Designing a nanobody against the MerR family regulator Hmrr

How does a binder grip a surface where greasy side chains, tyrosine hydroxyls and charges of both signs lie close together? Covering the nonpolar parts is useful, but every polar group buried along the way loses its water and needs a new partner. That is the problem at this largely helical site on Hmrr, a bacterial heavy metal resistance transcriptional regulator.

The target sequence is: MRDSFSIGELGRQTGCRVVTIRYYEGIGMLPEPARTTGGHRVYGHAHLDRLGFIRKGRELGFSLDSIRSLLMLSERRQDASCAEVDKIAISHLAEVRGKIADLKVLETVLVDALDGCSRTSVEDCQVLDALRGDAGDRD

The starting nanobody is: QWQLVESGGGLVQAGGSLRLSCTASGFTFSTHEMGWYRQTAGNEREWVAFILSKGSTFYADSVKGRFTISRDNAKNTVYLQMNSLKPEDTAVYYCAALLRRSDDLSWGQGTPVTVSS

The predicted pose of the binder on its target:
Amino acid sequence: MRDSFSIGELGRQTGCRVVTIRYYEGIGMLPEPARTTGGHRVYGHAHLDRLGFIRKGRELGFSLDSIRSLLMLSERRQDASCAEVDKIAISHLAEVRGKIADLKVLETVLVDALDGCSRTSVEDCQVLDALRGDAGDRD
Amino acid sequence: QWQLVESGGGLVQAGGSLRLSCTASGFTFSTHEMGWYRQTAGNEREWVAFILSKGSTFYADSVKGRFTISRDNAKNTVYLQMNSLKPEDTAVYYCAALLRRSDDLSWGQGTPVTVSS
Repeated sequence: MRDSFSIGELGRQTGCRVVTIRYYEGIGMLPEPARTTGGHRVYGHAHLDRLGFIRKGRELGFSLDSIRSLLMLSERRQDASCAEVDKIAISHLAEVRGKIADLKVLETVLVDALDGCSRTSVEDCQVLDALRGDAGDRD
Repeated sequence: QWQLVESGGGLVQAGGSLRLSCTASGFTFSTHEMGWYRQTAGNEREWVAFILSKGSTFYADSVKGRFTISRDNAKNTVYLQMNSLKPEDTAVYYCAALLRRSDDLSWGQGTPVTVSS
């Protein structure tokens, strides 16, 4: 359809807020956009594709440092090695395994609360007590 | 649950310096990207500086060489050292954290900086 987008259109299509798009530009994760004769930023499908990559990496829990490194390696196809990509992925896998372990602990807390809950009143509910005692997942 | 609290703003003469601080709580600070934005009346917030979780720093062209962003993960604090301040630097400065699994930024309340000539 359209080959170019305003920053607002790019944001709507990707679900990414304008201030965050500008963040990614500022740290070099998006190419510098073209400008209209009036000076307005113009984005293309390359920007849309790059945002999709960044968003997927974020959804999988990669840090921006890791996503930047993966992007840079992906752009150096002839010079990059799988060993460099593997190093990033191995580090992230360890992080993911830690989160899985934390979720397994939470699973046990919920199972125990459900096994012991009388469930006659919200004030006495062991499930709510367990949730009030958890700091919640902040990551 | 997450909180960002800025401090260190104020009135300063052109050529002077200020150090802004932002203390974070409610999330794992060391794994989050942090930044500073600023906003003048009637304008959208503009990017000033970012620091990534592993320490890489980035600056807007208008502040390069004058401002330095840093972080202290032990204190859950990000800093903006502002030197050689100009009247054009007058703004409300906002600390921002990029949420790890979303495209959203979390914001502080802002700290005003006025640079008088």

Numbering runs sequentially along each chain, without an antibody scheme. All structures and outcomes here are computational, so every change in binding is predicted, not measured.

At the start, the binder's CDR3 loop stretches across target T20, Y23, Y24, R55 and R58, while CDR2 meets target Y23, I27 and D65. In CDR1, E33 pairs with target R58, and the framework touches target V19 and G26. Each set of edits is made on the best binder so far, the working design, and judged against it.

Problem: What happens with L52->Q in CDR2 and D103->S in CDR3?

Solution: The design ranks lower and is set aside. Binder L52 rests against target I27 and D65, while D103 forms a salt bridge with target R55 and a hydrogen bond with Y24. Serine is shorter and uncharged, and glutamine is more polar than leucine. Either could cost something, but the edited binder has no reliable placement to inspect.

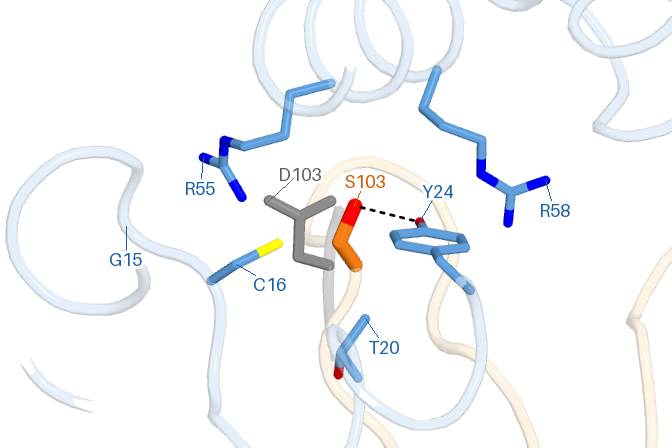
D103->S near target T20, Y24 and R55, with the old side chain gray, the new one orange and target residues blue. Here and below, any dashes link polar atoms that lie close in one sampled model; only those that persist from model to model count as bonds in the text.

Problem: How do K54->Y in CDR2 and L99->E in CDR3 fare?

Solution: The calculation disfavors them, so both are dropped. Both original residues hydrogen-bond through their backbones, K54 to target D65 and L99 to target R58. New side chains could in principle keep such bonds, but the new complex is too uncertain to explain the decline.

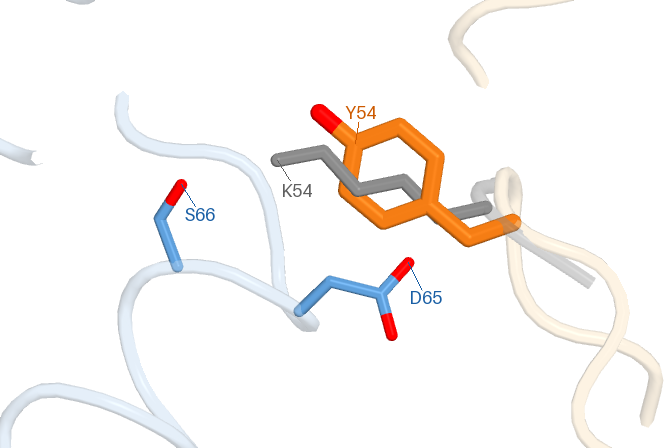
K54->Y beside target D65 and S66.

Problem: What about K54->S and F58->Y, both in CDR2?

Solution: They are predicted to be tolerated, ranking about the same, and the working design stays. Where lysine leans on target D65, serine offers a hydrogen bond and keeps the backbone bond too. Tyrosine preserves the ring contact with target I27 and adds a hydrogen bond to target R68. Here the added bonds bring no clear gain.

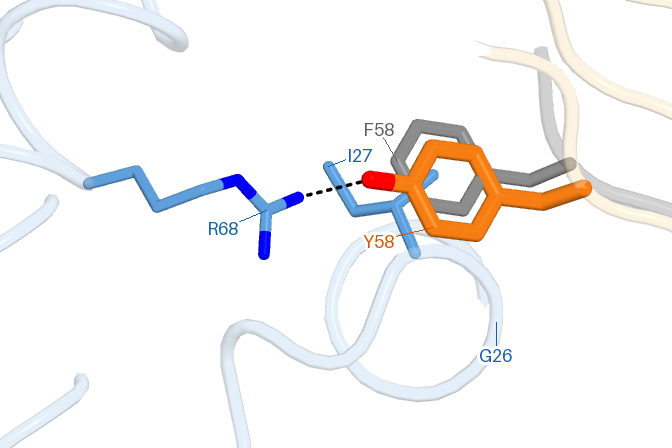
F58->Y with target G26, I27 and R68.

Problem: What follows from G26->W in the binder's CDR1 and K54->H in CDR2?

Solution: This pair ranks lower and is discarded. The glycine only grazes target R138, and the lysine lies against target D65. Tryptophan might strain a loop that relies on glycine's flexibility, but without a dependable model that remains a guess.

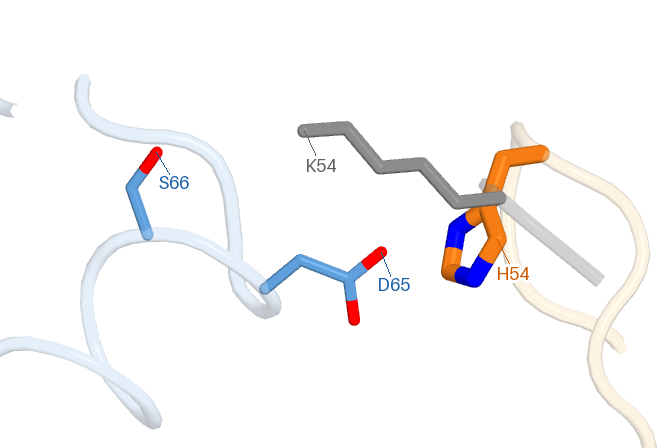
K54->H beside target D65 and S66.

Problem: What do L98->Q and L105->F do within CDR3?

Solution: The design ranks far higher and becomes the working design. Binder L98 sits against target Y23, R58 and L64; glutamine stays against Y23 and hydrogen-bonds to both target Y23 and Y24. At binder position 105, leucine's contact with target V19 gives way to a ring lying on target T20 and Y23. Plausibly the amide satisfies the tyrosine hydroxyls while the ring covers nearby surface, though this design cannot divide the credit.

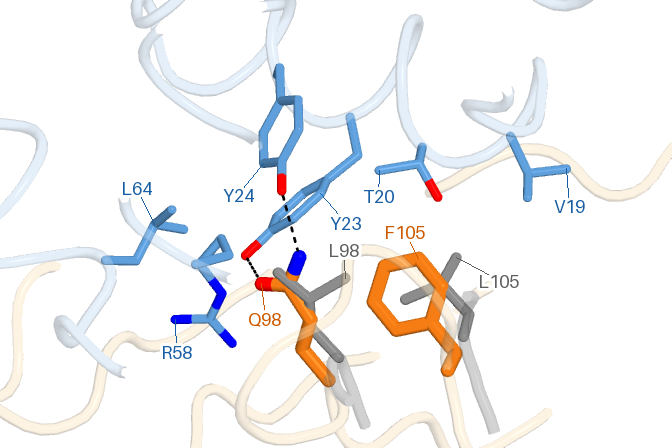
L98->Q and L105->F among target V19, T20, Y23 and Y24.

Problem: How do K54->S and F58->Y fare in this new setting?

Solution: Now the calculation favors them, and both are carried forward. As before, serine adds a hydrogen bond to target D65 and tyrosine adds one to target R68. Framework W47 also gains contact with target I27. The same edits have a different value after the CDR3 changes, perhaps because the binder sits a little differently.

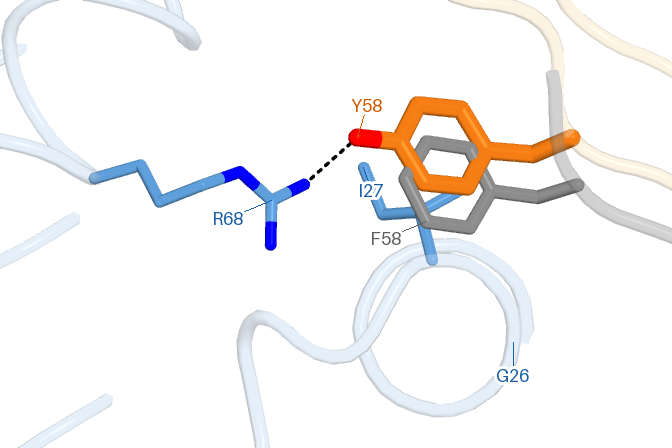
F58->Y near target G26, I27 and R68.

Problem: What if CDR2 takes S54->E and Y58->T?

Solution: The pair is predicted to be severely damaging and is rejected. No trustworthy complex emerges, so the reasons are inferred. Glutamate would put a negative charge beside target D65, serine's partner, and threonine is probably too short to reach target I27 and R68 as tyrosine does.

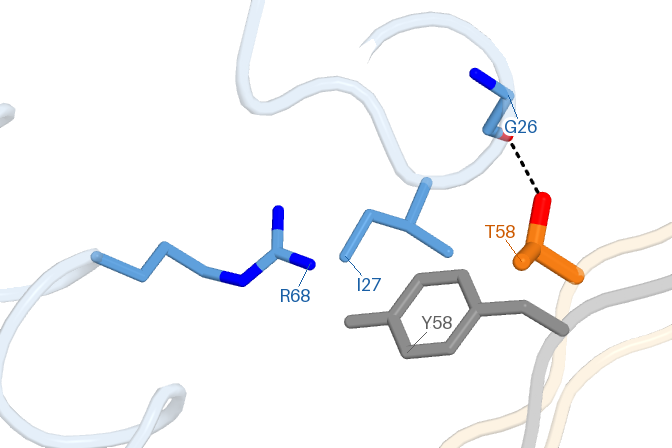
Y58->T near target G26, I27 and R68.

Problem: Where do S54->L in CDR2 and Q98->L in CDR3 lead?

Solution: The design ranks far lower, and neither edit stays. Leucine side chains cannot reproduce serine's hydrogen bond to target D65 or glutamine's to target Y23 and Y24. That is a likely cost, although the binder's new position is unresolved.

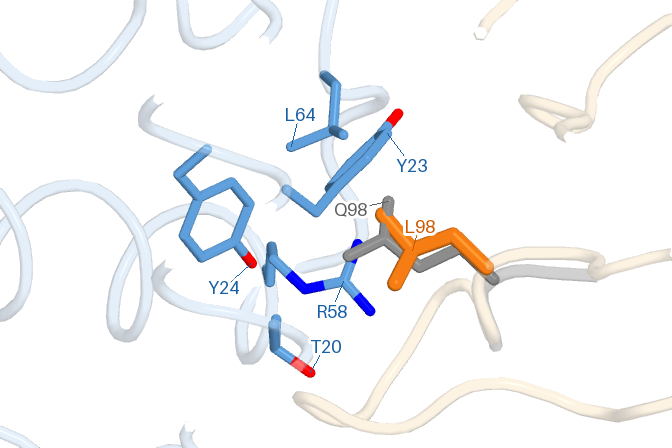
Q98->L among target Y23, Y24, R58 and L64.

Problem: How does CDR3 respond to Q98->Y and R101->S?

Solution: The calculation strongly disfavors this design, and it is dropped. Tyrosine touches target Y23 and L64 and bonds to Y24, but lacks glutamine's bond to Y23. Serine merely brushes target R58, losing arginine's backbone pairing with it. Binder E33, L99 and R100 lose hydrogen bonds too, suggesting a disturbance that spreads beyond the edits.

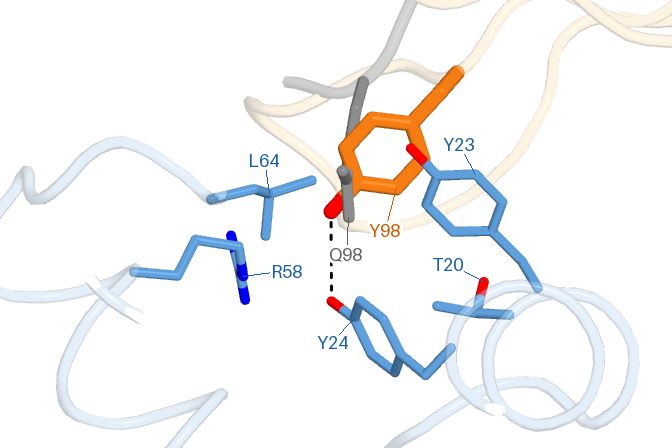
Q98->Y among target Y23, Y24, R58 and L64.

Problem: What comes of pairing S54->G with Q98->L?

Solution: It ranks far lower, leaving the working design in place. Glycine keeps only the backbone bond to target D65. Leucine still fits against target Y23 and R58 but bonds to neither tyrosine, and binder E33 loses its salt bridge to target R58. Filling the space appears insufficient here.

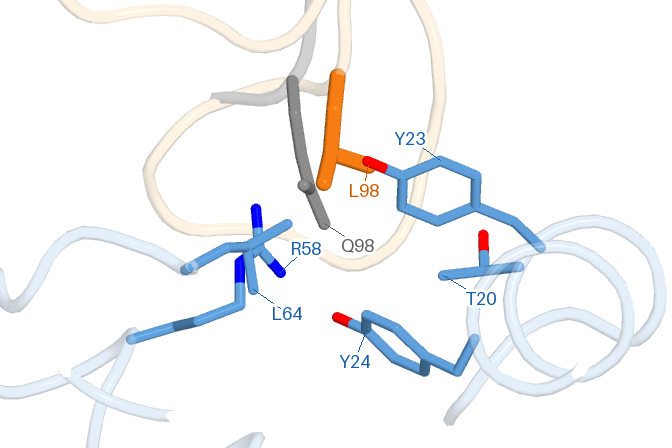
Q98->L with target T20, Y23, Y24 and R58.

Problem: What is the effect of R101->N and D103->W in CDR3?

Solution: The rank is about unchanged, and the edits are not adopted. Asparagine loses the backbone pairing with target R58. Tryptophan gives up aspartate's salt bridge to target R55, but spreads onto target T14, G15 and L51 and bonds to the G15 backbone. This broader coverage may offset the losses, which include binder Q98's contacts with target Y23 and binder D104's salt bridge with target R17.

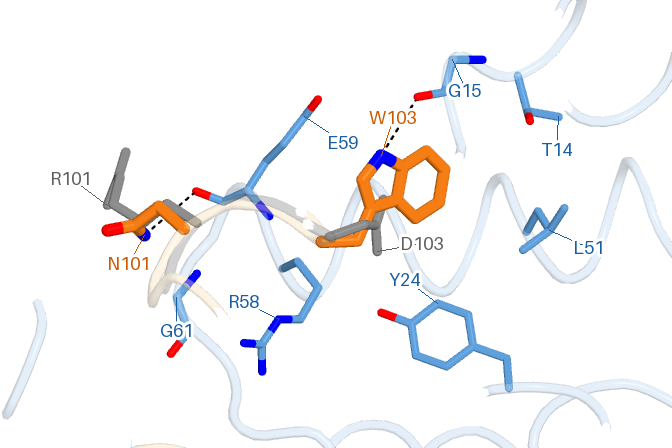
D103->W and R101->N with target T14, G15, Y24, L51 and R58.

Problem: How about H32->A in CDR1 together with Q98->Y in CDR3?

Solution: Predicted binding falls sharply, and the pair is discarded. Binder H32 has no lasting target contact, whereas Q98 bonds to target Y23 and Y24. Suspicion falls on the bulky tyrosine, but there is no credible structure to check, and histidine could matter for loop shape.

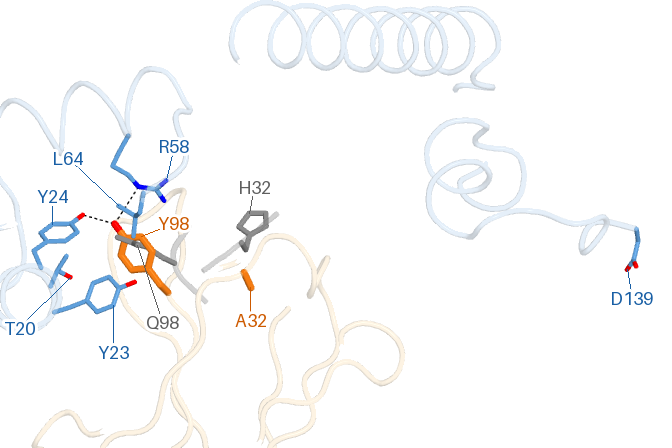
Q98->Y and H32->A with target Y23, Y24, R58 and D139.

Problem: What happens when S54->K and Q98->L restore the starting residues at these positions?

Solution: The design is strongly disfavored and set aside. Lysine touches target D65 and leucine touches target Y23 and R58, but the hydrogen bonds from both positions vanish. Binder E33 again loses its salt bridge. Binder F105 and Y58 remain, so they apparently cannot sustain the gains alone.

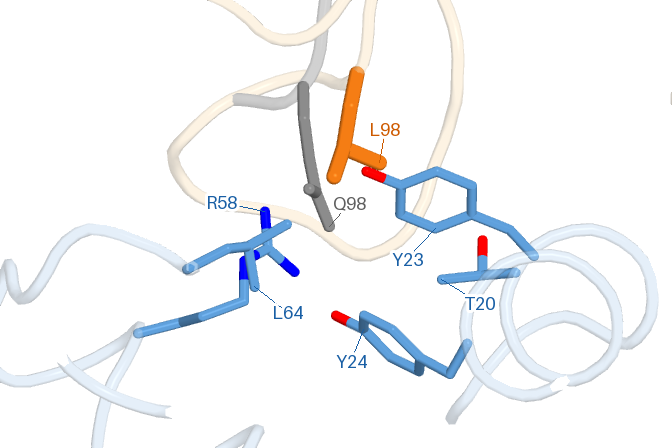
Q98->L near target Y23, Y24, R58 and L64.

Problem: What do F50->E and S53->T bring to CDR2?

Solution: They are predicted to be very damaging together and are not kept. Glutamate hydrogen-bonds to target Y23, on which the phenylalanine rests, and threonine bonds to target D65, which serine only skims. Meanwhile binder Q98 loses hold of target Y23, and framework Y37 loses its bond to the target V19 backbone. Burying a charge in place of a ring may cost more than the new bonds repay.

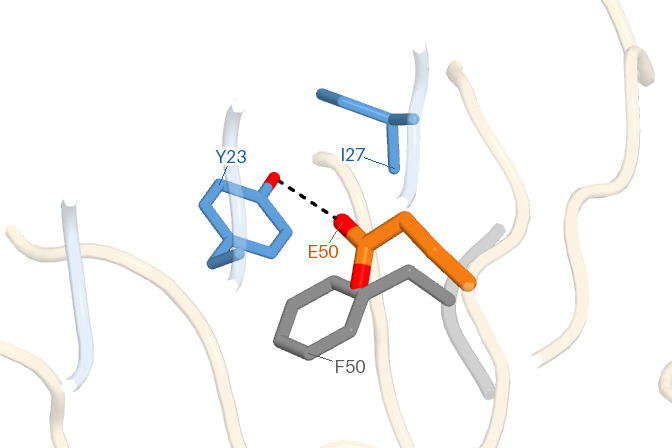
F50->E beside target Y23 and I27.

Problem: How do S56->I in CDR2 and D104->I in CDR3 turn out?

Solution: The design ranks far lower and is dropped, with no convincing bound arrangement. Binder S56 hardly reaches target D65, while D104 pairs with target R17. Isoleucine cannot make that salt bridge, but an earlier design loses it without falling in rank, so the contacts do not fully explain this result.

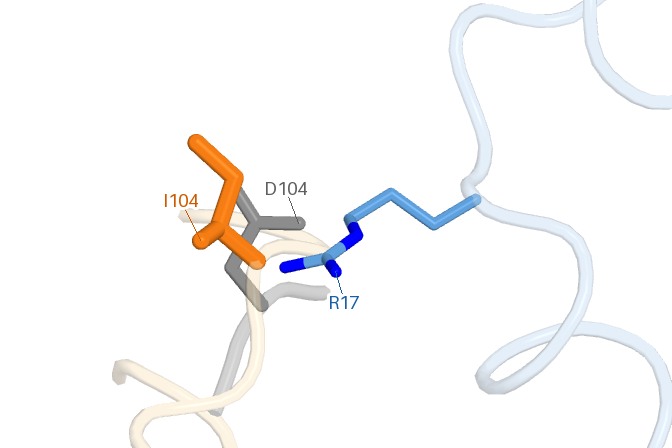
D104->I beside target R17.

Problem: What if S53->T comes with T57->L, also in CDR2?

Solution: This pair is predicted to be advantageous and joins the working design. Serine's glancing contact becomes hydrogen bonding to target D65 through both threonine's backbone and its side chain. The branched threonine may steady the loop there. Binder position 57 has no persistent target contact before or after, though an indirect contribution from leucine cannot be excluded.

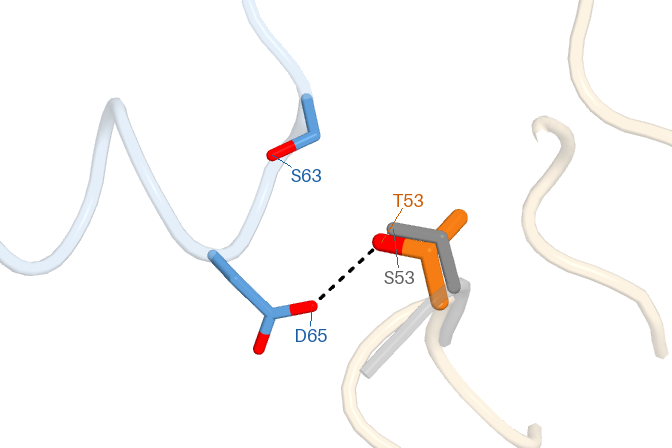
S53->T beside target S63 and D65.

Problem: What results from T53->N and Y58->V in CDR2?

Solution: The calculation disfavors them, and the working design stands. Asparagine touches target S63 and keeps the backbone bond to target D65, but loses the side-chain bond. Valine still meets target I27 but cannot replace tyrosine's bond to target R68. Either loss could account for the decline.

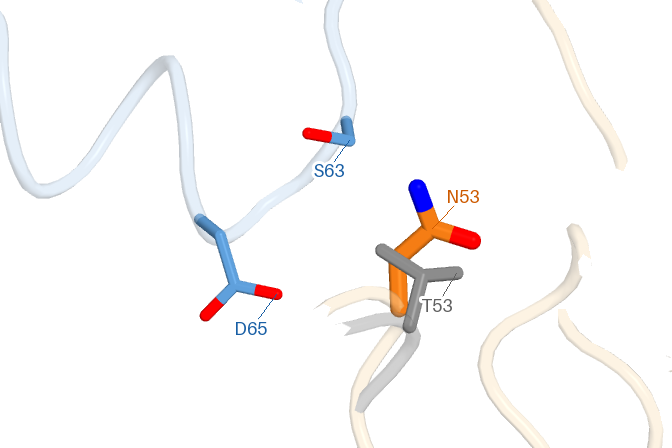
T53->N beside target S63 and D65.

The best design overall carries S53->T, K54->S, T57->L, F58->Y, L98->Q and L105->F. It ranks far higher than the start, and its interface is predicted with moderate confidence.

Its sequence is: QWQLVESGGGLVQAGGSLRLSCTASGFTFSTHEMGWYRQTAGNEREWVAFILTSGSLYYADSVKGRFTISRDNAKNTVYLQMNSLKPEDTAVYYCAAQLRRSDDFSWGQGTPVTVSS

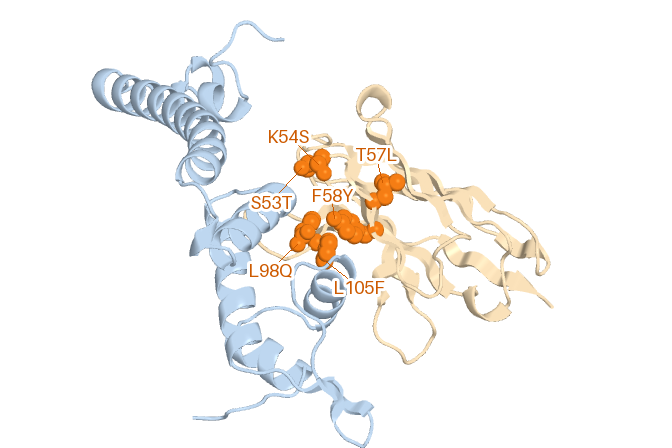
The final complex, with the target pale blue, the binder pale orange and side chains that differ from the start as orange spheres.

What, then, does this target want? Around target Y23 and Y24, the predictions favor a neutral hydrogen-bonding side chain with aromatic neighbors: binder Q98, accompanied by W47, F50 and F105. At target D65 they favor small hydroxyl residues, binder T53 and S54, and across target I27 and R68 they favor binder Y58, which supplies both a ring and a hydroxyl. Salt bridges complete the modelled interface, joining binder E33, R100 and D103 to target R58, E95 and R55 respectively, although a design with tryptophan at 103 is tolerated.

The predictions argue against leucine or tyrosine at binder position 98, glutamate at 50 or 54, bulky replacements at 54 and short side chains at 58. Each warning comes from paired edits and is therefore an inference. Together they suggest covering the nonpolar surface while giving its polar groups partners of suitable size and charge.